# Mutations in a minibinder designed against acylphosphatase

The target was acylphosphatase, a small enzyme that hydrolyses acyl phosphates. Its site comprised a helical surface bearing tryptophans and charged residues, neighbouring glycine-containing loops, and an arginine on a strand.

Target sequence: MSEEETHTRLTAWVRGRVQGVGFRWWTRSRALELGLVGSASNLADGRVEVIAEGSHDHCQRLLAALRSGESPGSVEHVAERWSDPKGGLSGFVER

Starting binder, 92 residues: SNHIRRLESETKQISPDGVIFVIKPLAFDEEKNRALVVIKVVDENGRILEKFAGDDLELKITKLSDREYRVEATFTLNGKTYTLTFIVTLPN

Predicted complex (target, then binder):
């Protein structure tokens, strides 16, 4: 039906000095401004996993923010994966 | 939630021993009384030498008015303890 505005799921894995520096809080703040639902979660290997569902355009803007150098800490690399939304998410949470 | 405020201010302070700090408050959570602050140590040319944020900082937050908070951020740089005091003003 809609072609310009598609509902999608972004999964991003952020590597760098990104745990213990407020990165998940910062990510949540940006995601909420974009109306995205999802989470930012610390992984055992030191990365942060970002899951966001919403319009493709807004997910792309969140991804750009993760790569912008504007976050606390130091982002060295962001891997991205796009998929169909799974649904069932409410708000944007830090884990 | 709706109590989390994005901040875009940046200020500079120089300690009595000559260390140059750039202080960037990034967010404030009124409900949990928490602030997201990045403190950078810079040289005379503005090159970033060190960054402090999150668990690097001990924050004491004192409400001054409906939209103003005093933040005291304490951290250790090269074995020396610094406390920087600055005002965070919430938008609107």
């Amino acid at each position: 039906m809609s072609e310009e505005e598609t509902h999608t799921r972004l999964t991003a894995w952020v590597r760098g000095r990104v745990q213990g520096v407020g990165f998940r809080w910062w990510t949540r703040s940006r995601a909420l401004e974009l109306g995205l639902v999802g989470s930012a979660s610390n992984l055992a290997d030191g990365r942060v996993e970002v899951i966001a569902e919403g319009s493709h355009d807004h997910c792309q803007r969140l991804l750009a923010a993760l790569r912008s150098g504007e976050s606390p800490g130091s982002v060295e690399h962001v891997a991205e994966r796009w998929s169909d939304p799974k649904g069932g998410l409410s708000g944007f949470v830090e884990r | 939630s709706n109590h989390i405020r994005r901040l875009e201010s940046e200020t500079k302070q120089i300690s009595p021993d000559g260390v140059i700090f750039v202080i960037k408050p990034l967010a404030f959570d009124e409900e949990k009384n928490r602030a997201l602050v990045v403190i950078k140590v810079v040289d005379e040319n503005g090159r970033i030498l060190e960054k402090f944020a999150g668990d690097d900082l001990e924050l004491k937050i004192t409400k001054l008015s409906d939209r103003e908070y005093r933040v005291e951020a304490t951290f250790t740089l090269n074995g020396k303890t610094y406390t920087l005091t600055f005002i965070v003003t919430l938008p609107n």

All structures and binding outcomes described here were predicted computationally, and none was measured.

Initially, binder strand residues Ala27, Asp29, Arg34 and Leu36 gathered around target Trp25. Binder Arg6 and Asp56 formed salt bridges with target Glu33 and Arg17, respectively. Each variant was made from, and compared with, the best design so far, called the template. All mutations were in the binder.

(1) Arginine in place of Leu26, histidine in place of Leu36 and glycine in place of Ala53 decreased predicted affinity. Leu36 had nestled among target Gly22, Trp25, Trp26 and Pro72, a largely nonpolar patch that polar histidine may suit less well. No reliable binding pose emerged, and the starting design remained the template.

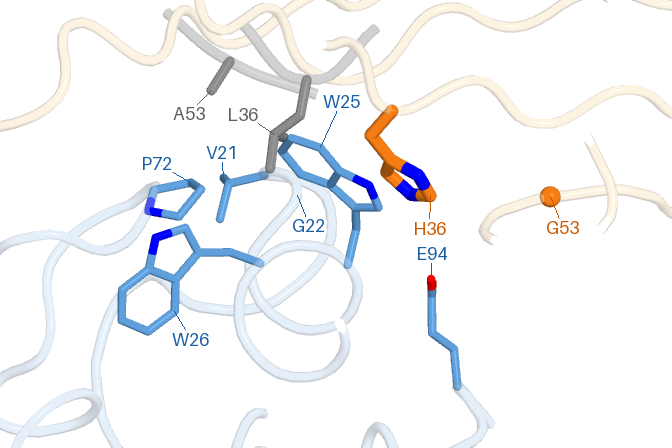
Histidine in place of Leu36 and glycine in place of Ala53, with old side chains gray, new ones orange, and target residues, including Val21, Trp25 and Trp26, blue. Throughout, dashed lines are the polar contacts of just the one model drawn; a bond that most other predictions lack is treated as absent in the text.

(2) With glutamate in place of Thr11, leucine in place of Ala27 and valine in place of Ala35, predicted affinity increased greatly. Leu27, on strand 3, kept alanine's contact with target Trp25 and also reached target Ser29. Position 11 made no lasting contact and position 35 still only grazed the tryptophan, so broader packing by leucine was the likeliest cause, although it was not isolated. This variant became the template.

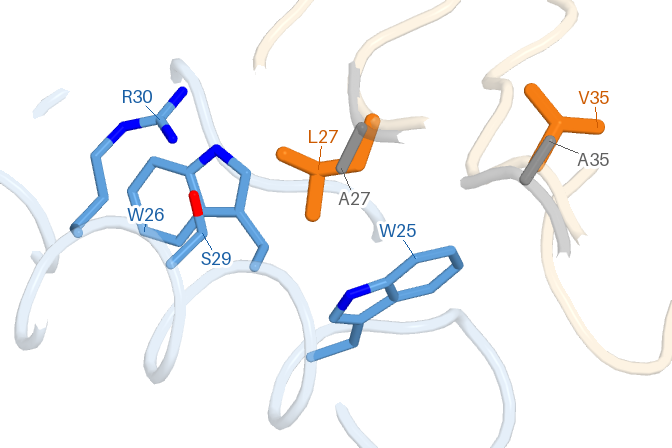
Leucine in place of Ala27 and valine in place of Ala35, with target Trp25 and Ser29.

(3) Leucine in place of Asp29, glycine in place of Leu36 and arginine in place of Val38 were predicted to be severely damaging. The binder could not be placed reliably. Glycine removed a central side chain and arginine put charge where valine had met target Pro72, plausibly undermining strand 4's nonpolar packing.

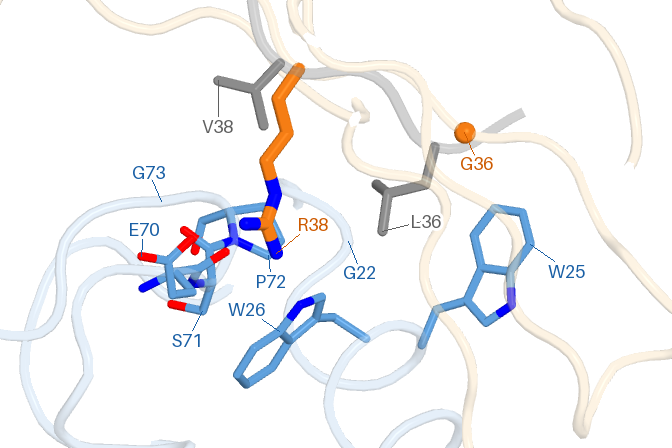
Glycine in place of Leu36 and arginine in place of Val38, overlaid on the template's pose, with target Trp25 and Pro72.

(4) Methionine in place of Arg6, isoleucine in place of Phe28 and arginine in place of Asp29 sharply decreased predicted affinity. On strand 1, Met6 still lay against target Arg30 and Glu33 but, being uncharged, lost the salt bridge to the latter. That loss may have contributed, as may the charge reversal at position 29, which still contacted target Trp25.

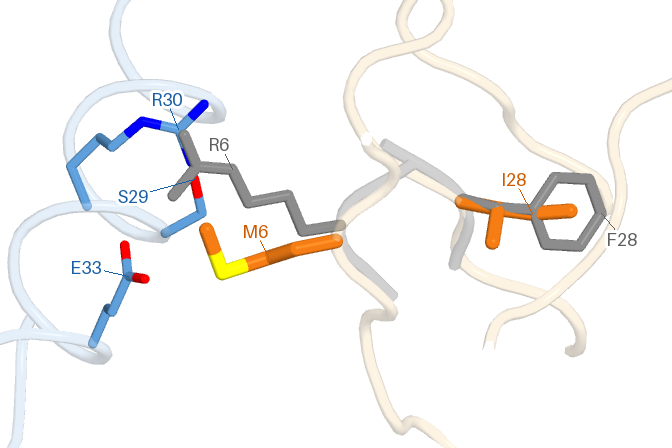
Methionine in place of Arg6 and isoleucine in place of Phe28, with target Arg30 and Glu33.

(5) For histidine in place of Arg6 and arginine in place of both Phe28 and Lys51, the decrease in predicted affinity was large. The binder shifted, and His6 hydrogen-bonded to target Ser29, Arg30 and Glu33. These bonds apparently did not make up for losing the salt bridge and Lys51's hydrogen bond to the backbone of target Gly73.

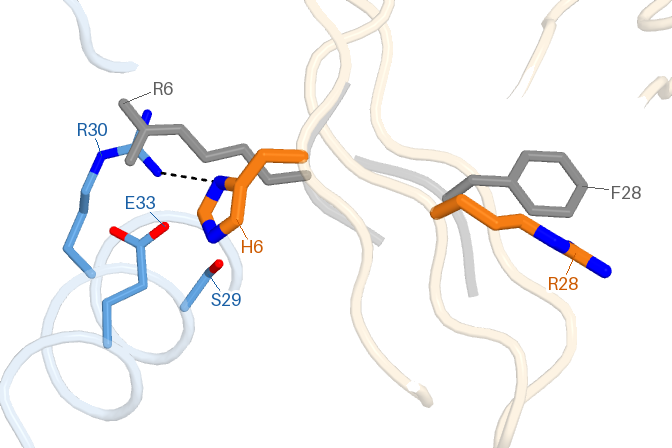
Histidine in place of Arg6 and arginine in place of Phe28, with target Ser29, Arg30 and Glu33.

(6) Isoleucine in place of Phe28, phenylalanine in place of Arg34 and leucine in place of Lys51 were computed to be highly damaging. Arg34 had rested on target Trp25, and leucine could not reproduce lysine's hydrogen bond to target Gly73. Without a dependable pose, the cause remained uncertain.

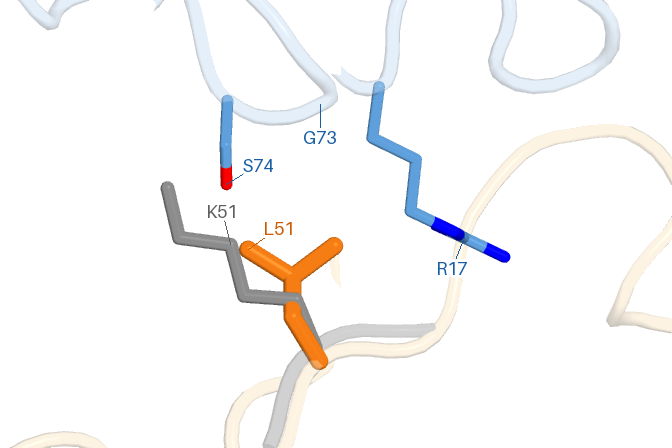
Leucine in place of Lys51, overlaid on the template's pose, with target Arg17 and Gly73.

(7) Phenylalanine in place of Leu27, glutamate in place of Asp29 and alanine in place of Val38 greatly decreased predicted affinity. The new contacts were unresolved. Larger side chains may have crowded target Trp25, while alanine offered target Pro72 less surface.

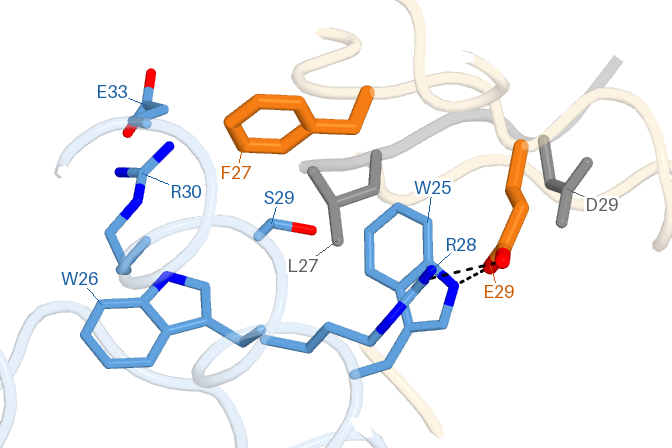
Phenylalanine in place of Leu27 and glutamate in place of Asp29, with target Trp25 and Ser29.

(8) Combining lysine in place of Ile4, valine in place of Leu27 and serine in place of Leu36 was very damaging in the prediction. No convincing complex formed. Both leucines had covered target Trp25, which shorter or polar replacements would probably leave more exposed.

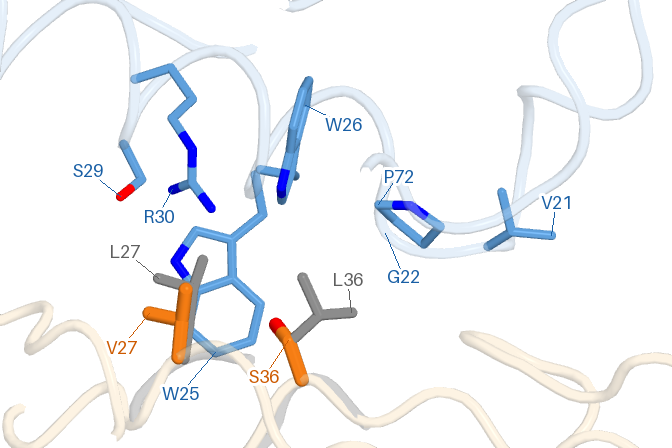
Serine in place of Leu36 and valine in place of Leu27, overlaid on the template's pose, with target Trp25 and Trp26.

(9) Threonine in place of Ile4, isoleucine in place of Leu26 and tyrosine in place of Leu27 were predicted to be tolerated, with about the same affinity. Tyr27 packed against target Trp25, Trp26 and Ser29 and hydrogen-bonded to target Arg30 and Glu33. Thr4 gained a hydrogen bond to target Trp25, and binder Arg34 a salt bridge to target Glu94, while binder Arg6 lost its packing against target Arg30. The added contacts brought no evident benefit, and the template was kept.

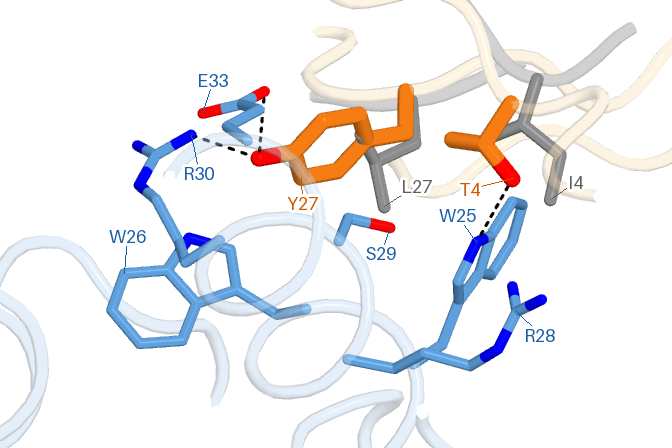
Tyrosine in place of Leu27 and threonine in place of Ile4, with target Trp25, Arg30 and Glu33.

(10) With leucine in place of Arg34, tryptophan in place of Ala53 and isoleucine in place of Asp55, predicted affinity decreased steeply and the pose became uncertain. In the template's loop, Ala53 had touched target Val21, and Asp55 had made a backbone-to-backbone hydrogen bond with target Gly20. Added bulk may have prevented this close approach.

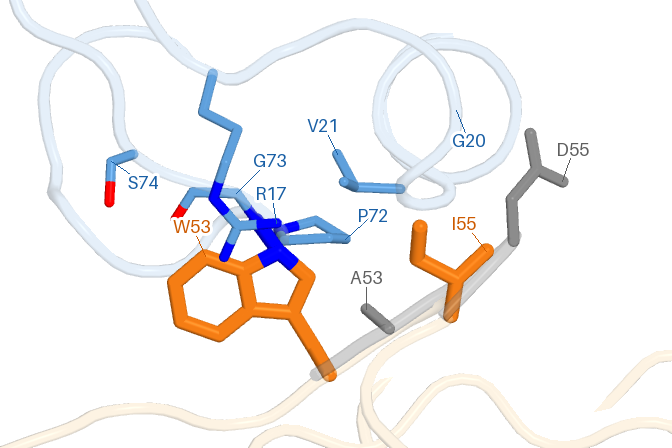
Tryptophan in place of Ala53 and isoleucine in place of Asp55, with target Gly20 and Val21.

(11) Valine in place of Ile4, leucine in place of Arg6 and glutamate in place of Ala53 were modelled as strongly damaging. No trustworthy pose remained. Plausible causes were the loss of a charged partner for target Glu33 and a new charge beside nonpolar target Val21.

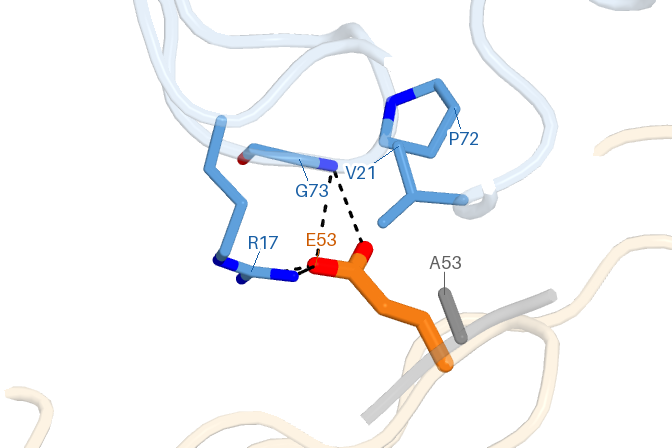
Glutamate in place of Ala53, with target Arg17 and Val21.

(12) Phenylalanine in place of both Leu36 and Gly54, with glycine in place of Asp56, produced a large decrease in predicted affinity. The binding geometry was unresolved. Gly54 had skimmed the target's Gly20–Gly22 loop, where a ring might not fit, and removing Asp56 took away the partner of target Arg17.

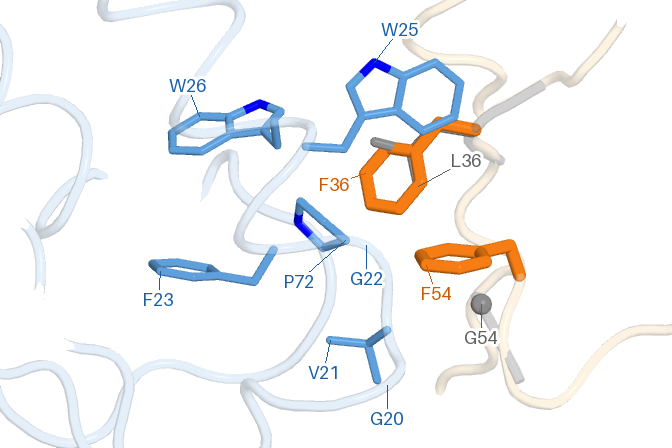
Phenylalanine in place of Leu36 and Gly54, overlaid on the template's pose, with target Val21, Gly22 and Trp25.

(13) Serine in place of both Asn2 and Lys51, with phenylalanine in place of Tyr69, was predicted to be advantageous. Ser51, on strand 5, gave up the hydrogen bond to target Gly73 and only brushed that residue and target Arg17. Positions 2 and 69 had no persistent target contact, so the contacts did not explain the gain. This variant became the template.

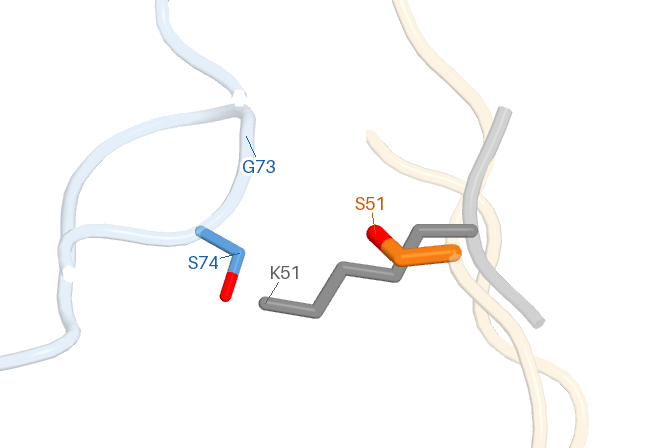
Serine in place of Lys51, with target Gly73 and Ser74.

(14) Lysine in place of Leu26, isoleucine in place of Ala53 and arginine in place of Asp56 decreased predicted affinity drastically, leaving no credible pose. Arg56 would be expected to repel target Arg17, which aspartate had attracted, and branched isoleucine may have crowded target Val21.

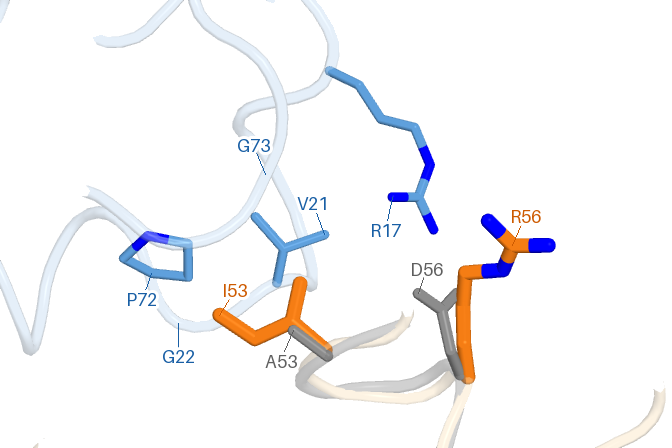
Isoleucine in place of Ala53 and arginine in place of Asp56, overlaid on the template's pose, with target Arg17 and Val21.

(15) Valine in place of both Ile4 and Leu26, with arginine in place of Leu36, was predicted to be very damaging. The complex was poorly defined. Positions 4 and 26 had made only glancing contacts, so the likelier cause was a charge where Leu36 had met the target's tryptophans.

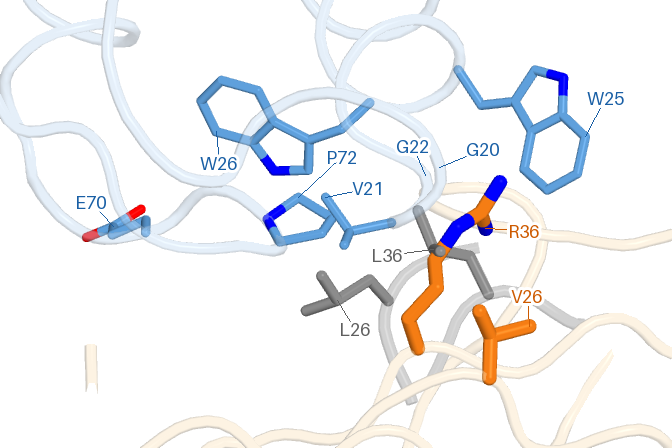
Arginine in place of Leu36 and valine in place of Leu26, with target Trp25, Trp26 and Pro72.

(16) With phenylalanine in place of Leu27, glycine in place of Asn33 and tyrosine in place of Phe69, predicted affinity decreased. Phe27 lay against target Trp26, Ser29, Arg30 and Glu33, but neither it nor binder Asp29 now packed against target Trp25. Uncovering that tryptophan may have mattered, although the other mutations, including the reversion at position 69, could have contributed.

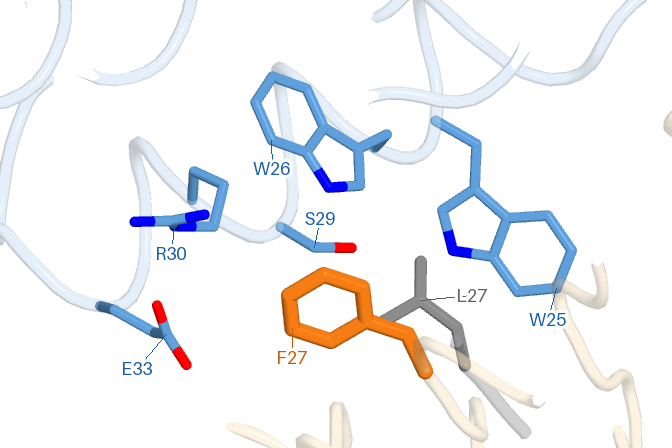
Phenylalanine in place of Leu27, with target Trp25, Trp26 and Ser29.

(17) Tryptophan in place of Arg6, tyrosine in place of Leu36 and phenylalanine in place of Ala53 were computed to be severely damaging. The binder found no reliable position. The mutations removed the charge paired with target Glu33 and probably overfilled the space near target Val21 and Gly22.

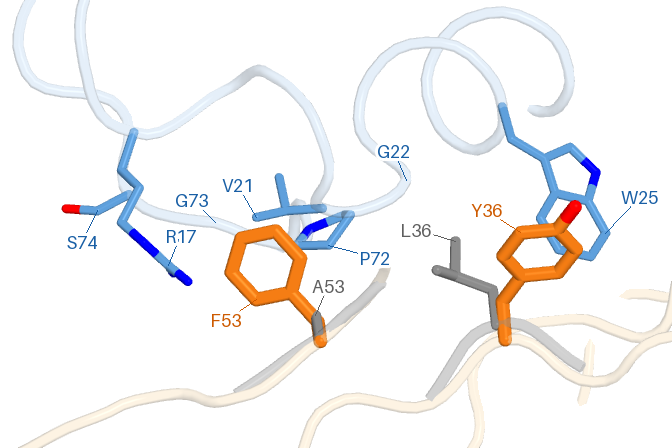
Tyrosine in place of Leu36 and phenylalanine in place of Ala53, overlaid on the template's pose, with target Val21 and Trp25.

(18) Asparagine in place of both Ser2 and Leu27, with lysine in place of Ser51, greatly decreased predicted affinity. Asn27 still touched target Trp25 and hydrogen-bonded to its backbone and to target Arg30, but lost the packing against target Ser29. Asn2 met target Leu32, and Lys51 regained its bond to target Gly73. Burying a polar amide may have cost more than its bonds returned, though the reversions at positions 2 and 51 confounded the comparison.

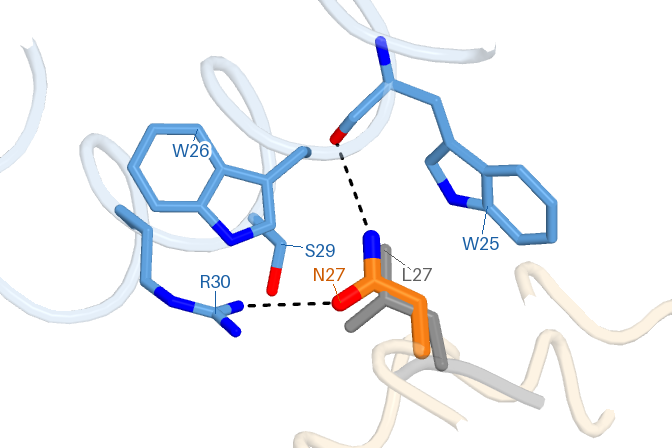
Asparagine in place of Leu27, with target Trp25, Ser29 and Arg30.

The best design was variant 13, with a predicted affinity far above the start and a confidently modelled interface. It carried Glu11, Leu27 and Val35 from variant 2, together with Ser2, Ser51 and Phe69.

Final sequence: SSHIRRLESEEKQISPDGVIFVIKPLLFDEEKNRVLVVIKVVDENGRILESFAGDDLELKITKLSDREFRVEATFTLNGKTYTLTFIVTLPN

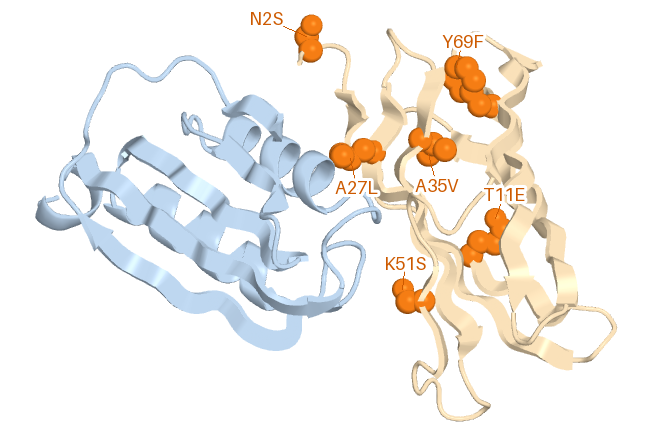
The final complex, with the target pale blue, the binder pale orange, and side chains differing from the start as orange spheres.

Because mutations always came in groups, the preferences of individual positions were inferred. The predictions favored medium-sized nonpolar side chains around target Trp25, supplied by binder Leu27 and Leu36 and flanked by binder Asp29 and Arg34, with binder Val38 against target Pro72. Tyrosine was tolerated at position 27 in one combination, whereas every variant replacing Leu36 lost a reliable pose. In the binder's loop, they favored small Ala53 against target Val21 and the Asp55 backbone bonded to target Gly20. They also favored complementary charges, with binder Arg6 facing target Glu33 and binder Asp56 facing target Arg17. They disfavored removing those salt bridges, adding bulk at positions 53 and 54, and exchanging leucine packing on the target's tryptophans for small, polar or charged side chains, even where new hydrogen bonds formed.